# Side-chain swaps in a minibinder for a YceI-like protein

The target is a lipid/polyisoprenoid-binding YceI-like domain-containing protein from a Gammaproteobacteria bacterium. Its site spans strands and loops, with both hydrophobic and charged side chains. The binder has 89 residues in three helices.

Target: MKNIDGIYKVDMLGPFGWEHFSPAFIHDGEYRSASAEHFTHGTYAAEDHGFQMEGNLTQHADHRLLFGRKDIKELPIKFIGRIDDDVIDGEARVTDGSRHSLRFRLNRLPSLN

Starting binder: MLSEEELEEEILQALIDRKAARIAELRRILVKVLIKKGLSEEERDEVFDEIEEYWMENVAYNEDEGLDGSIKKLDEFLDFINRIIKKYE

The predicted pose of the binder on its target:
């Protein structure tokens, strides 16, 4: 299995186009991303060209929530995507029974082993 | 090397990217249209709030896990923005 460890630029598709988010760190089975407003921590699996991440999005500052959820500080999420070289494209979904989802894209940053 | 299925997905991803770029373009056009029509900053914010509500209710709300479903929702969203632009032209 190809090692996908690295730092990735994270983009999510919103109502005004692709929005840039804080970088994500993928290392040794863990996915982590943090900003002034949001924190994501999860585990991922990569097999052939498939990518799955399950984790939690935590809002740690009072600000706009992703996925349109208000008054909820933690959301269980799942990324399901496809790996094509240094790009992982897919869908980010809330897994608490709601039907909200967003397109995501991870672009591997160069020279980070 | 890409399989036939992988190539098809790449084409669909490129189409999504094209639609995302169109959304950004229409937003820029809408800003200009609203300013020319004489809307205040607060009134323009209300129009953009309406667009965000539509997105959350119709685009980000999705039973379809496929790229085709995402493309259809984006097309409907583009139509919605165009109708708003026409309303203020």

All structures and outcomes here are a structural model's predictions, plausible but untested. Each round swaps binder residues in the working design, the best so far.

## Round 1: A60I

Loop residue A60 hydrogen-bonds to target S101, backbone to backbone. Does A60I reduce affinity?

No, predicted affinity seems steady. Isoleucine keeps that bond and meets target F67, H100 and L102, but binder M56 loses target F67 and G68. The changes may cancel.

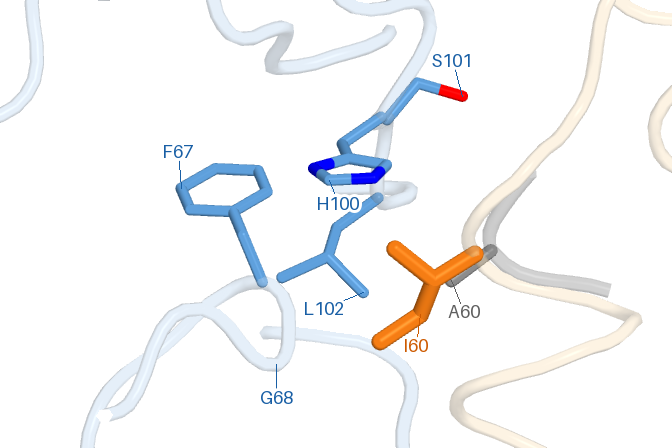
A60I (old side chain gray, new orange) is shown with target F67, H100, S101 and L102 (blue). In every panel, a dashed line is a polar contact in that particular model; the text counts only contacts that most of the models share.

## Round 2: E6Q

E6, in helix 1, grazes target R82. Any binding benefit from E6Q?

No predicted benefit, and no harm. Glutamine only brushes target H49 and R82, so the charge here probably contributes little.

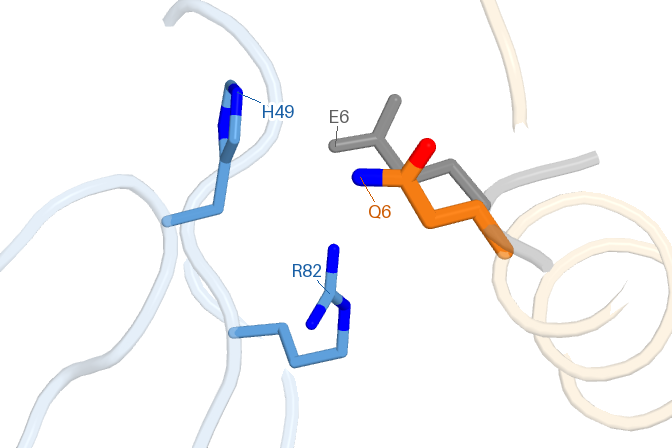
E6Q is shown with target H49 and R82.

## Round 3: D17Y, R27I, A60S

In helix 1, D17 hydrogen-bonds to target W18 and salt-bridges target R105, while R27 rests against target F16. A60 bonds to target S101. Do these swaps hold the target more firmly?

No, just as firmly in the model. Y17 lies against W18 and R105, while I27 and S60 preserve their predecessors' contacts. Packing may compensate for the lost polar bonds.

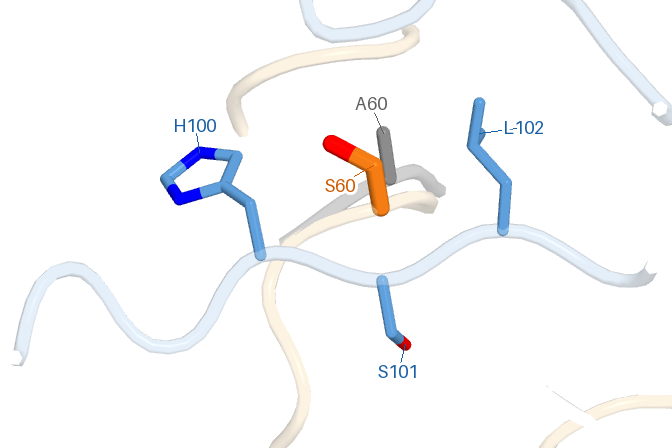
A60S is shown with target H100, S101 and L102.

## Round 4: I23L

I23, in helix 1, leans on target F16. Any binding penalty from I23L?

None; it's a predicted bonus, and L23 joins the working design. Leucine touches both P15 and F16 on the target, though binder E52 loses F16. Branching farther from the backbone may suit both the helix and this hydrophobic loop.

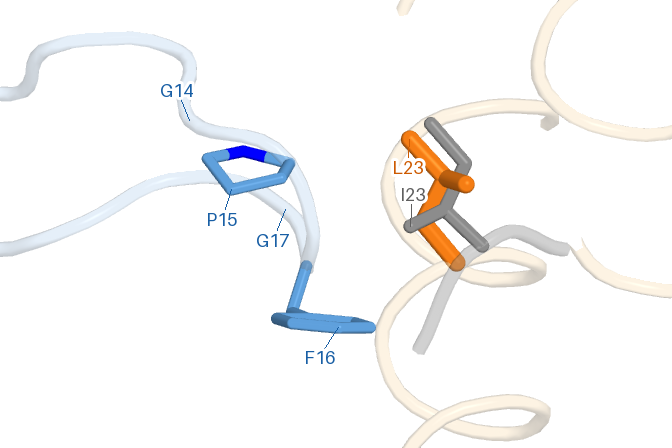
I23L is shown with target G14, P15, F16 and G17.

## Round 5: F48D, N62V, L74N

F48 (helix 2) contacts target F16, and L74 (helix 3) target L13. Loop residue N62 touches target R93 and backbone-bonds to target R99. Is this trio a binding upgrade?

No, it's a large predicted downgrade. The binder shifts, D48 and N74 have no stable target contacts, and V62 merely grazes target E91. Making hydrophobic positions polar is a plausible cause, though no swap is isolated.

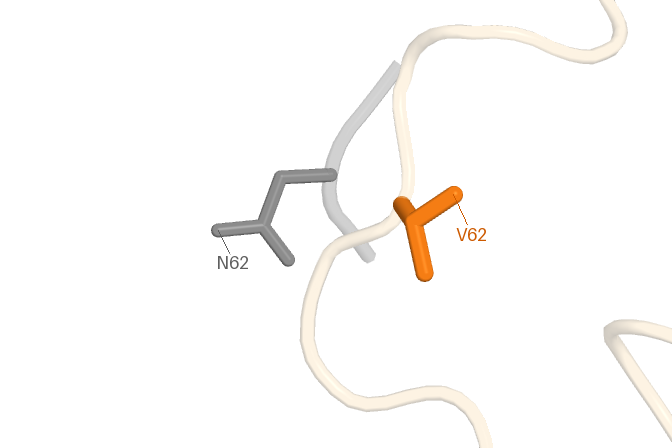
N62V is shown with the old binder overlaid on the new pose and no target residue close enough to draw.

## Round 6: L67M

L67, in helix 3, skims target R103. Does L67M reduce affinity?

No, modelled affinity seems unchanged. Methionine skims R103 too, suggesting a peripheral position.

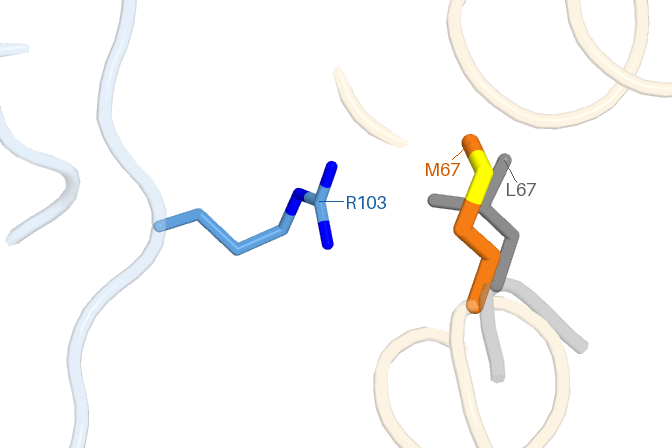
L67M is shown with target R103.

## Round 7: E9T, I16Q, M56I

In helix 1, E9 salt-bridges target R82, and I16 brushes target L13, W18 and R103. M56 (helix 2) contacts target F67, G68 and H100, with a backbone hydrogen bond to H100. Any binding benefit from these swaps?

None; they're a major predicted liability. T9 only grazes R103, and Q16 only L13. I56 touches target F67, H100 and L102 without the hydrogen bond. Binder A20 and L23 also lose target W18 and P15, respectively, so the damage may be cumulative.

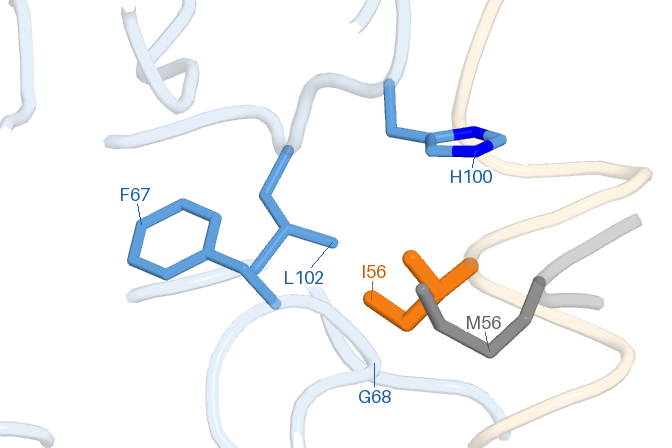
M56I is shown with target F67, G68, H100 and L102.

## Round 8: I51V

I51, in helix 2, sits against target F16. Does I51V give a firmer hold?

No, the computed hold is just as firm. Valine still reaches F16, so the smaller hydrophobic group apparently suffices.

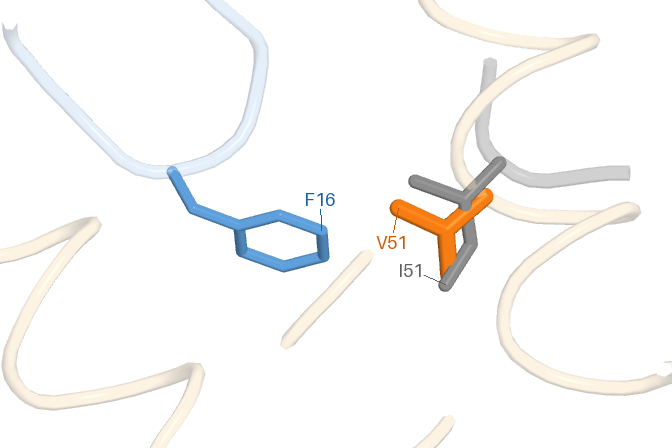
I51V is shown with target F16.

## Round 9: E6K

In the working design, E6 now salt-bridges target R82. Any binding penalty from E6K?

None predicted, and no bonus either. Lysine pairs with target D84 instead, so either charge seems to find a partner.

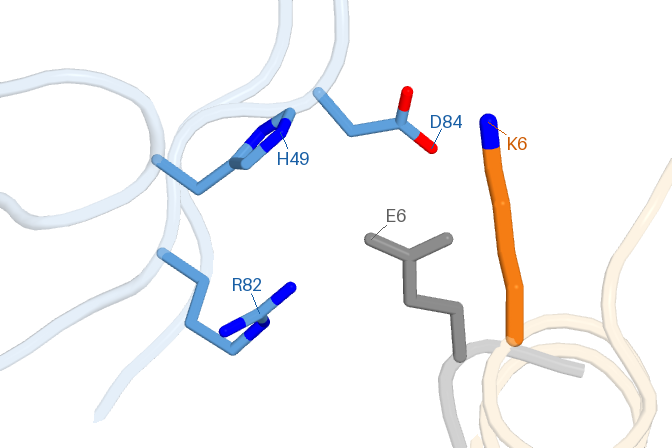
E6K is shown with target H49, R82 and D84.

## Round 10: Q13K, W55H, S70T

Q13 (helix 1) lies against target D89, and W55 (helix 2) against target L13, G14 and P15. S70 (helix 3) has no lasting target contact. Is this set a binding upgrade?

Yes, it's a predicted upgrade, and the whole set enters the working design. K13 stays against D89, H55 keeps G14 and P15, and T70 brushes target E91 and R103. Binder L23 loses P15. Lysine may complement the acidic D89, but the contacts don't clearly explain the gain.

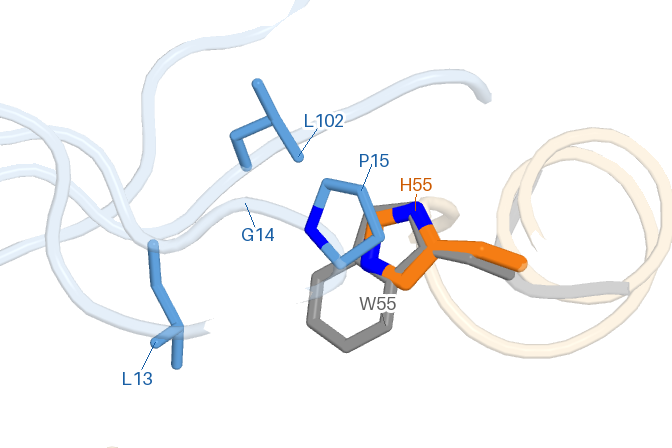
W55H is shown with target L13, G14, P15 and L102.

## Round 11: D68K

D68, in helix 3, makes no stable target contact. Does D68K reduce affinity?

No, predicted affinity holds steady. Lysine finds no partner either, probably making the charge reversal unimportant.

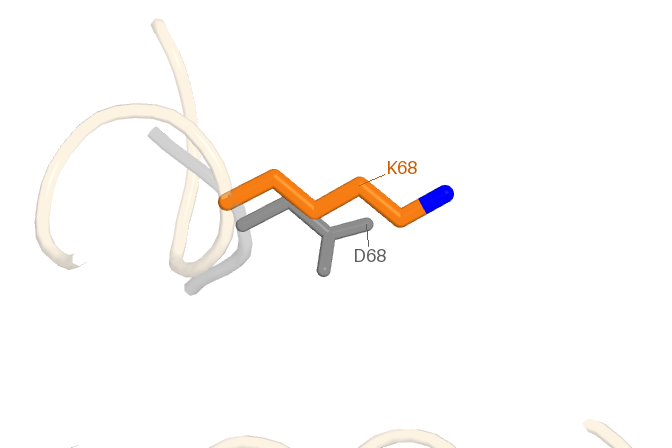
D68K is shown with no target residue close enough to draw.

## Round 12: I16V

I16 lightly touches target L13 and R103. Any binding benefit from I16V?

The model shows neither benefit nor harm. Valine brushes both, plus target W18, apparently fitting just as loosely.

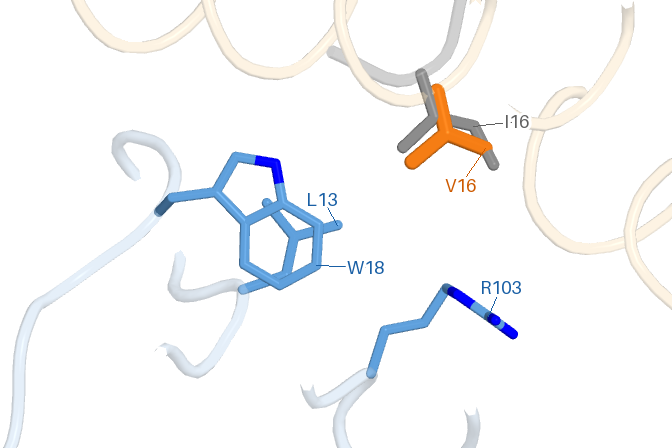
I16V is shown with target L13, W18 and R103.

## Round 13: F48L, E63A, N82K

F48 contacts target F16, loop residue E63 grazes target R99, and N82 (helix 3) has no steady target partner. Do these swaps tighten binding?

No, predicted binding is about as firm. L48 retains F16, while A63 and K82 make no lasting target contact. Position 48 apparently can do without an aromatic ring.

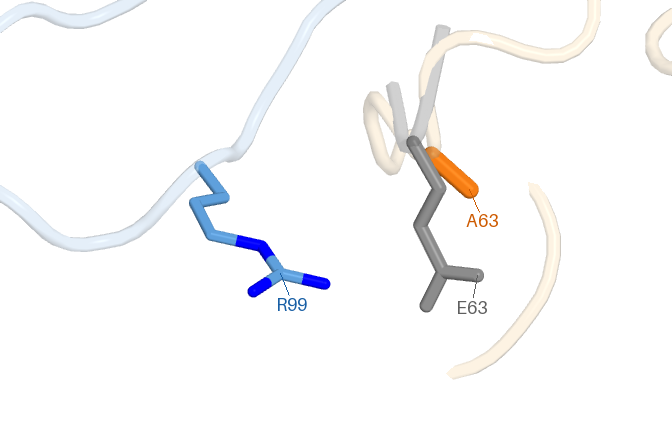
E63A is shown with target R99.

## Round 14: R22Q, Y61H, T70E

R22 (helix 1) lacks a stable target contact, loop residue Y61 rests on target R99, and T70 skims target E91 and R103. Any binding penalty from these swaps?

No penalty is predicted, nor any bonus. Q22 remains unengaged, H61 only grazes target R99, H100 and S101, and E70 salt-bridges R103. Binder K13 gains a salt bridge to target D89, while binder D64 loses its bridge to target R93. Gains and losses may balance.

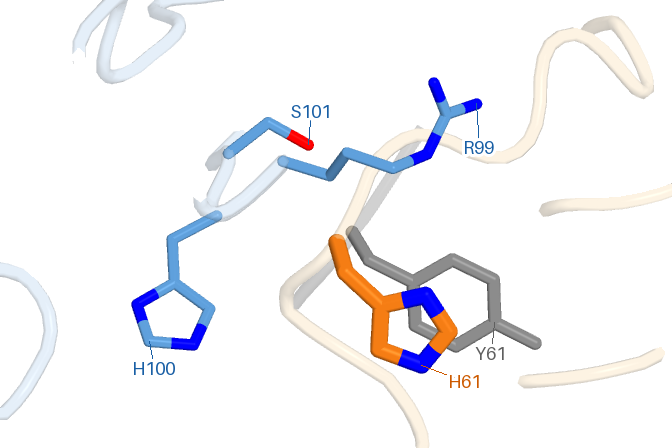
Y61H is shown with target R99, H100 and S101.

## Round 15: F48I, E52I, L74H

F48 contacts target F16, E52 (helix 2) brushes target P15 and F16, and L74 brushes target L13. Is this combination a binding upgrade?

No, it's a steep predicted downgrade. The model cannot place the binder reliably, so contacts offer no explanation. As in round 5, F48 and L74 change together, hinting that one or both support the fit.

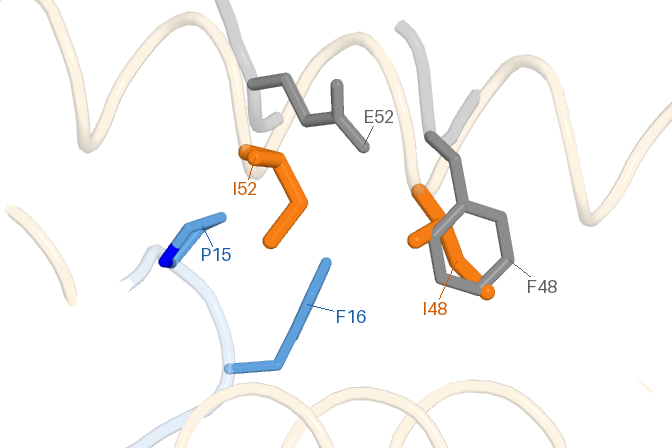
E52I and F48I are shown with target P15 and F16, the variant overlaid on the earlier pose.

## Round 16: N62V

N62 now hydrogen-bonds to target E91 and, through backbone atoms, to target R99 and S101. Does N62V reduce affinity?

No, computed affinity seems steady. Valine loses E91 but keeps backbone bonds to R99 and S101 and nestles against target R93 and R99. This suggests that the other swaps drove round 5's decline.

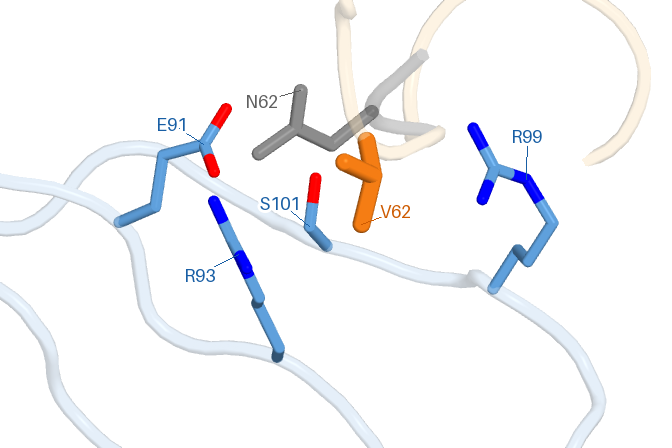
N62V is shown with target E91, R93, R99 and S101.

## Round 17: R18I, L23I, A60M

R18 (helix 1) has no lasting target contact, L23 touches target F16, and A60 backbone-bonds to target S101. Any binding benefit from these swaps?

None; they're a severe predicted liability, leaving no trustworthy pose. L23I undoes round 4's gain, but the starting binder docks with I23, so the other swaps probably contribute.

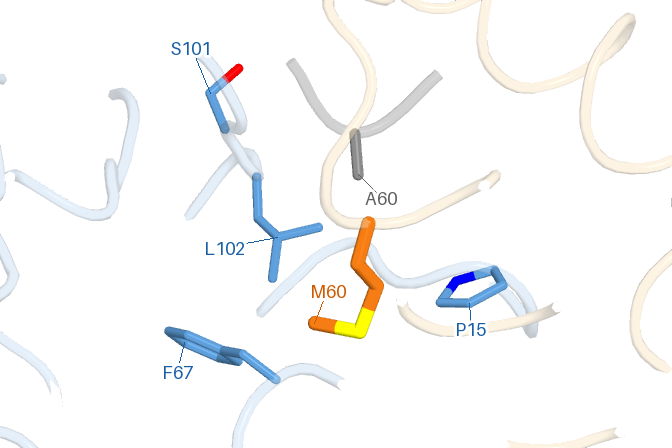
A60M is shown with target P15, F67, S101 and L102.

## Round 18: R27K

R27 lies against target F16. Does R27K hold the target more firmly?

No, just as firmly, the model predicts. Lysine keeps the contact, probably because its hydrocarbon stem serves as well as arginine's.

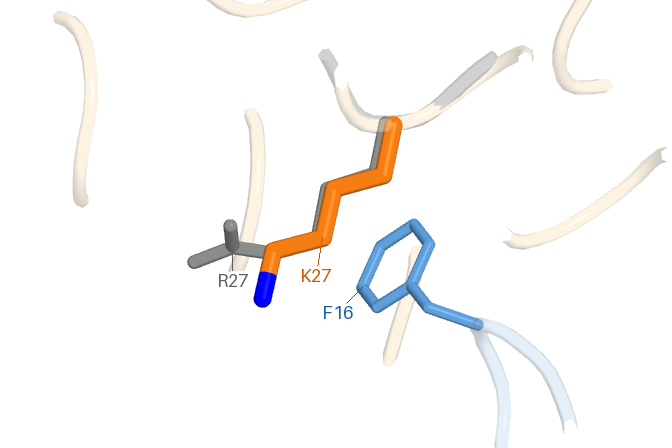
R27K is shown with target F16.

## The final design

The overall best, from round 10, carries I23L, Q13K, W55H and S70T. It is predicted to bind far better than the start, with a confidently modelled interface.

Final binder: MLSEEELEEEILKALIDRKAARLAELRRILVKVLIKKGLSEEERDEVFDEIEEYHMENVAYNEDEGLDGTIKKLDEFLDFINRIIKKYE

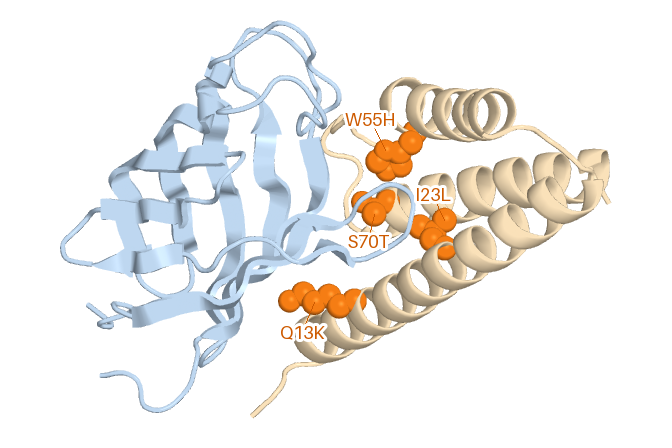
The final complex shows the target in pale blue, the binder in pale orange and the changed side chains as orange spheres.

## What this target wants

The predictions favor hydrophobic surface around target P15 and F16, supplied by binder L23, the stem of R27, F48, I51 and F77. Leucine is preferred to isoleucine at 23, whereas L48, V51 and K27 are tolerated. Binder H55 covers target G14 and P15, A20 meets target W18, and M56 meets target G68 and H100.

Binder positions 60 and 62 supply backbone bonds to target S101 and R99 and accept some side-chain variety. The modelled charge pairings are binder E6, K13, D17 and D64 with target R82, D89, R105 and R93, respectively, though added salt bridges need not help.

The predictions argue against polar residues at binder positions 48 and 74, and against the combinations in rounds 7 and 17. These warnings rest on grouped swaps, so individual blame remains uncertain.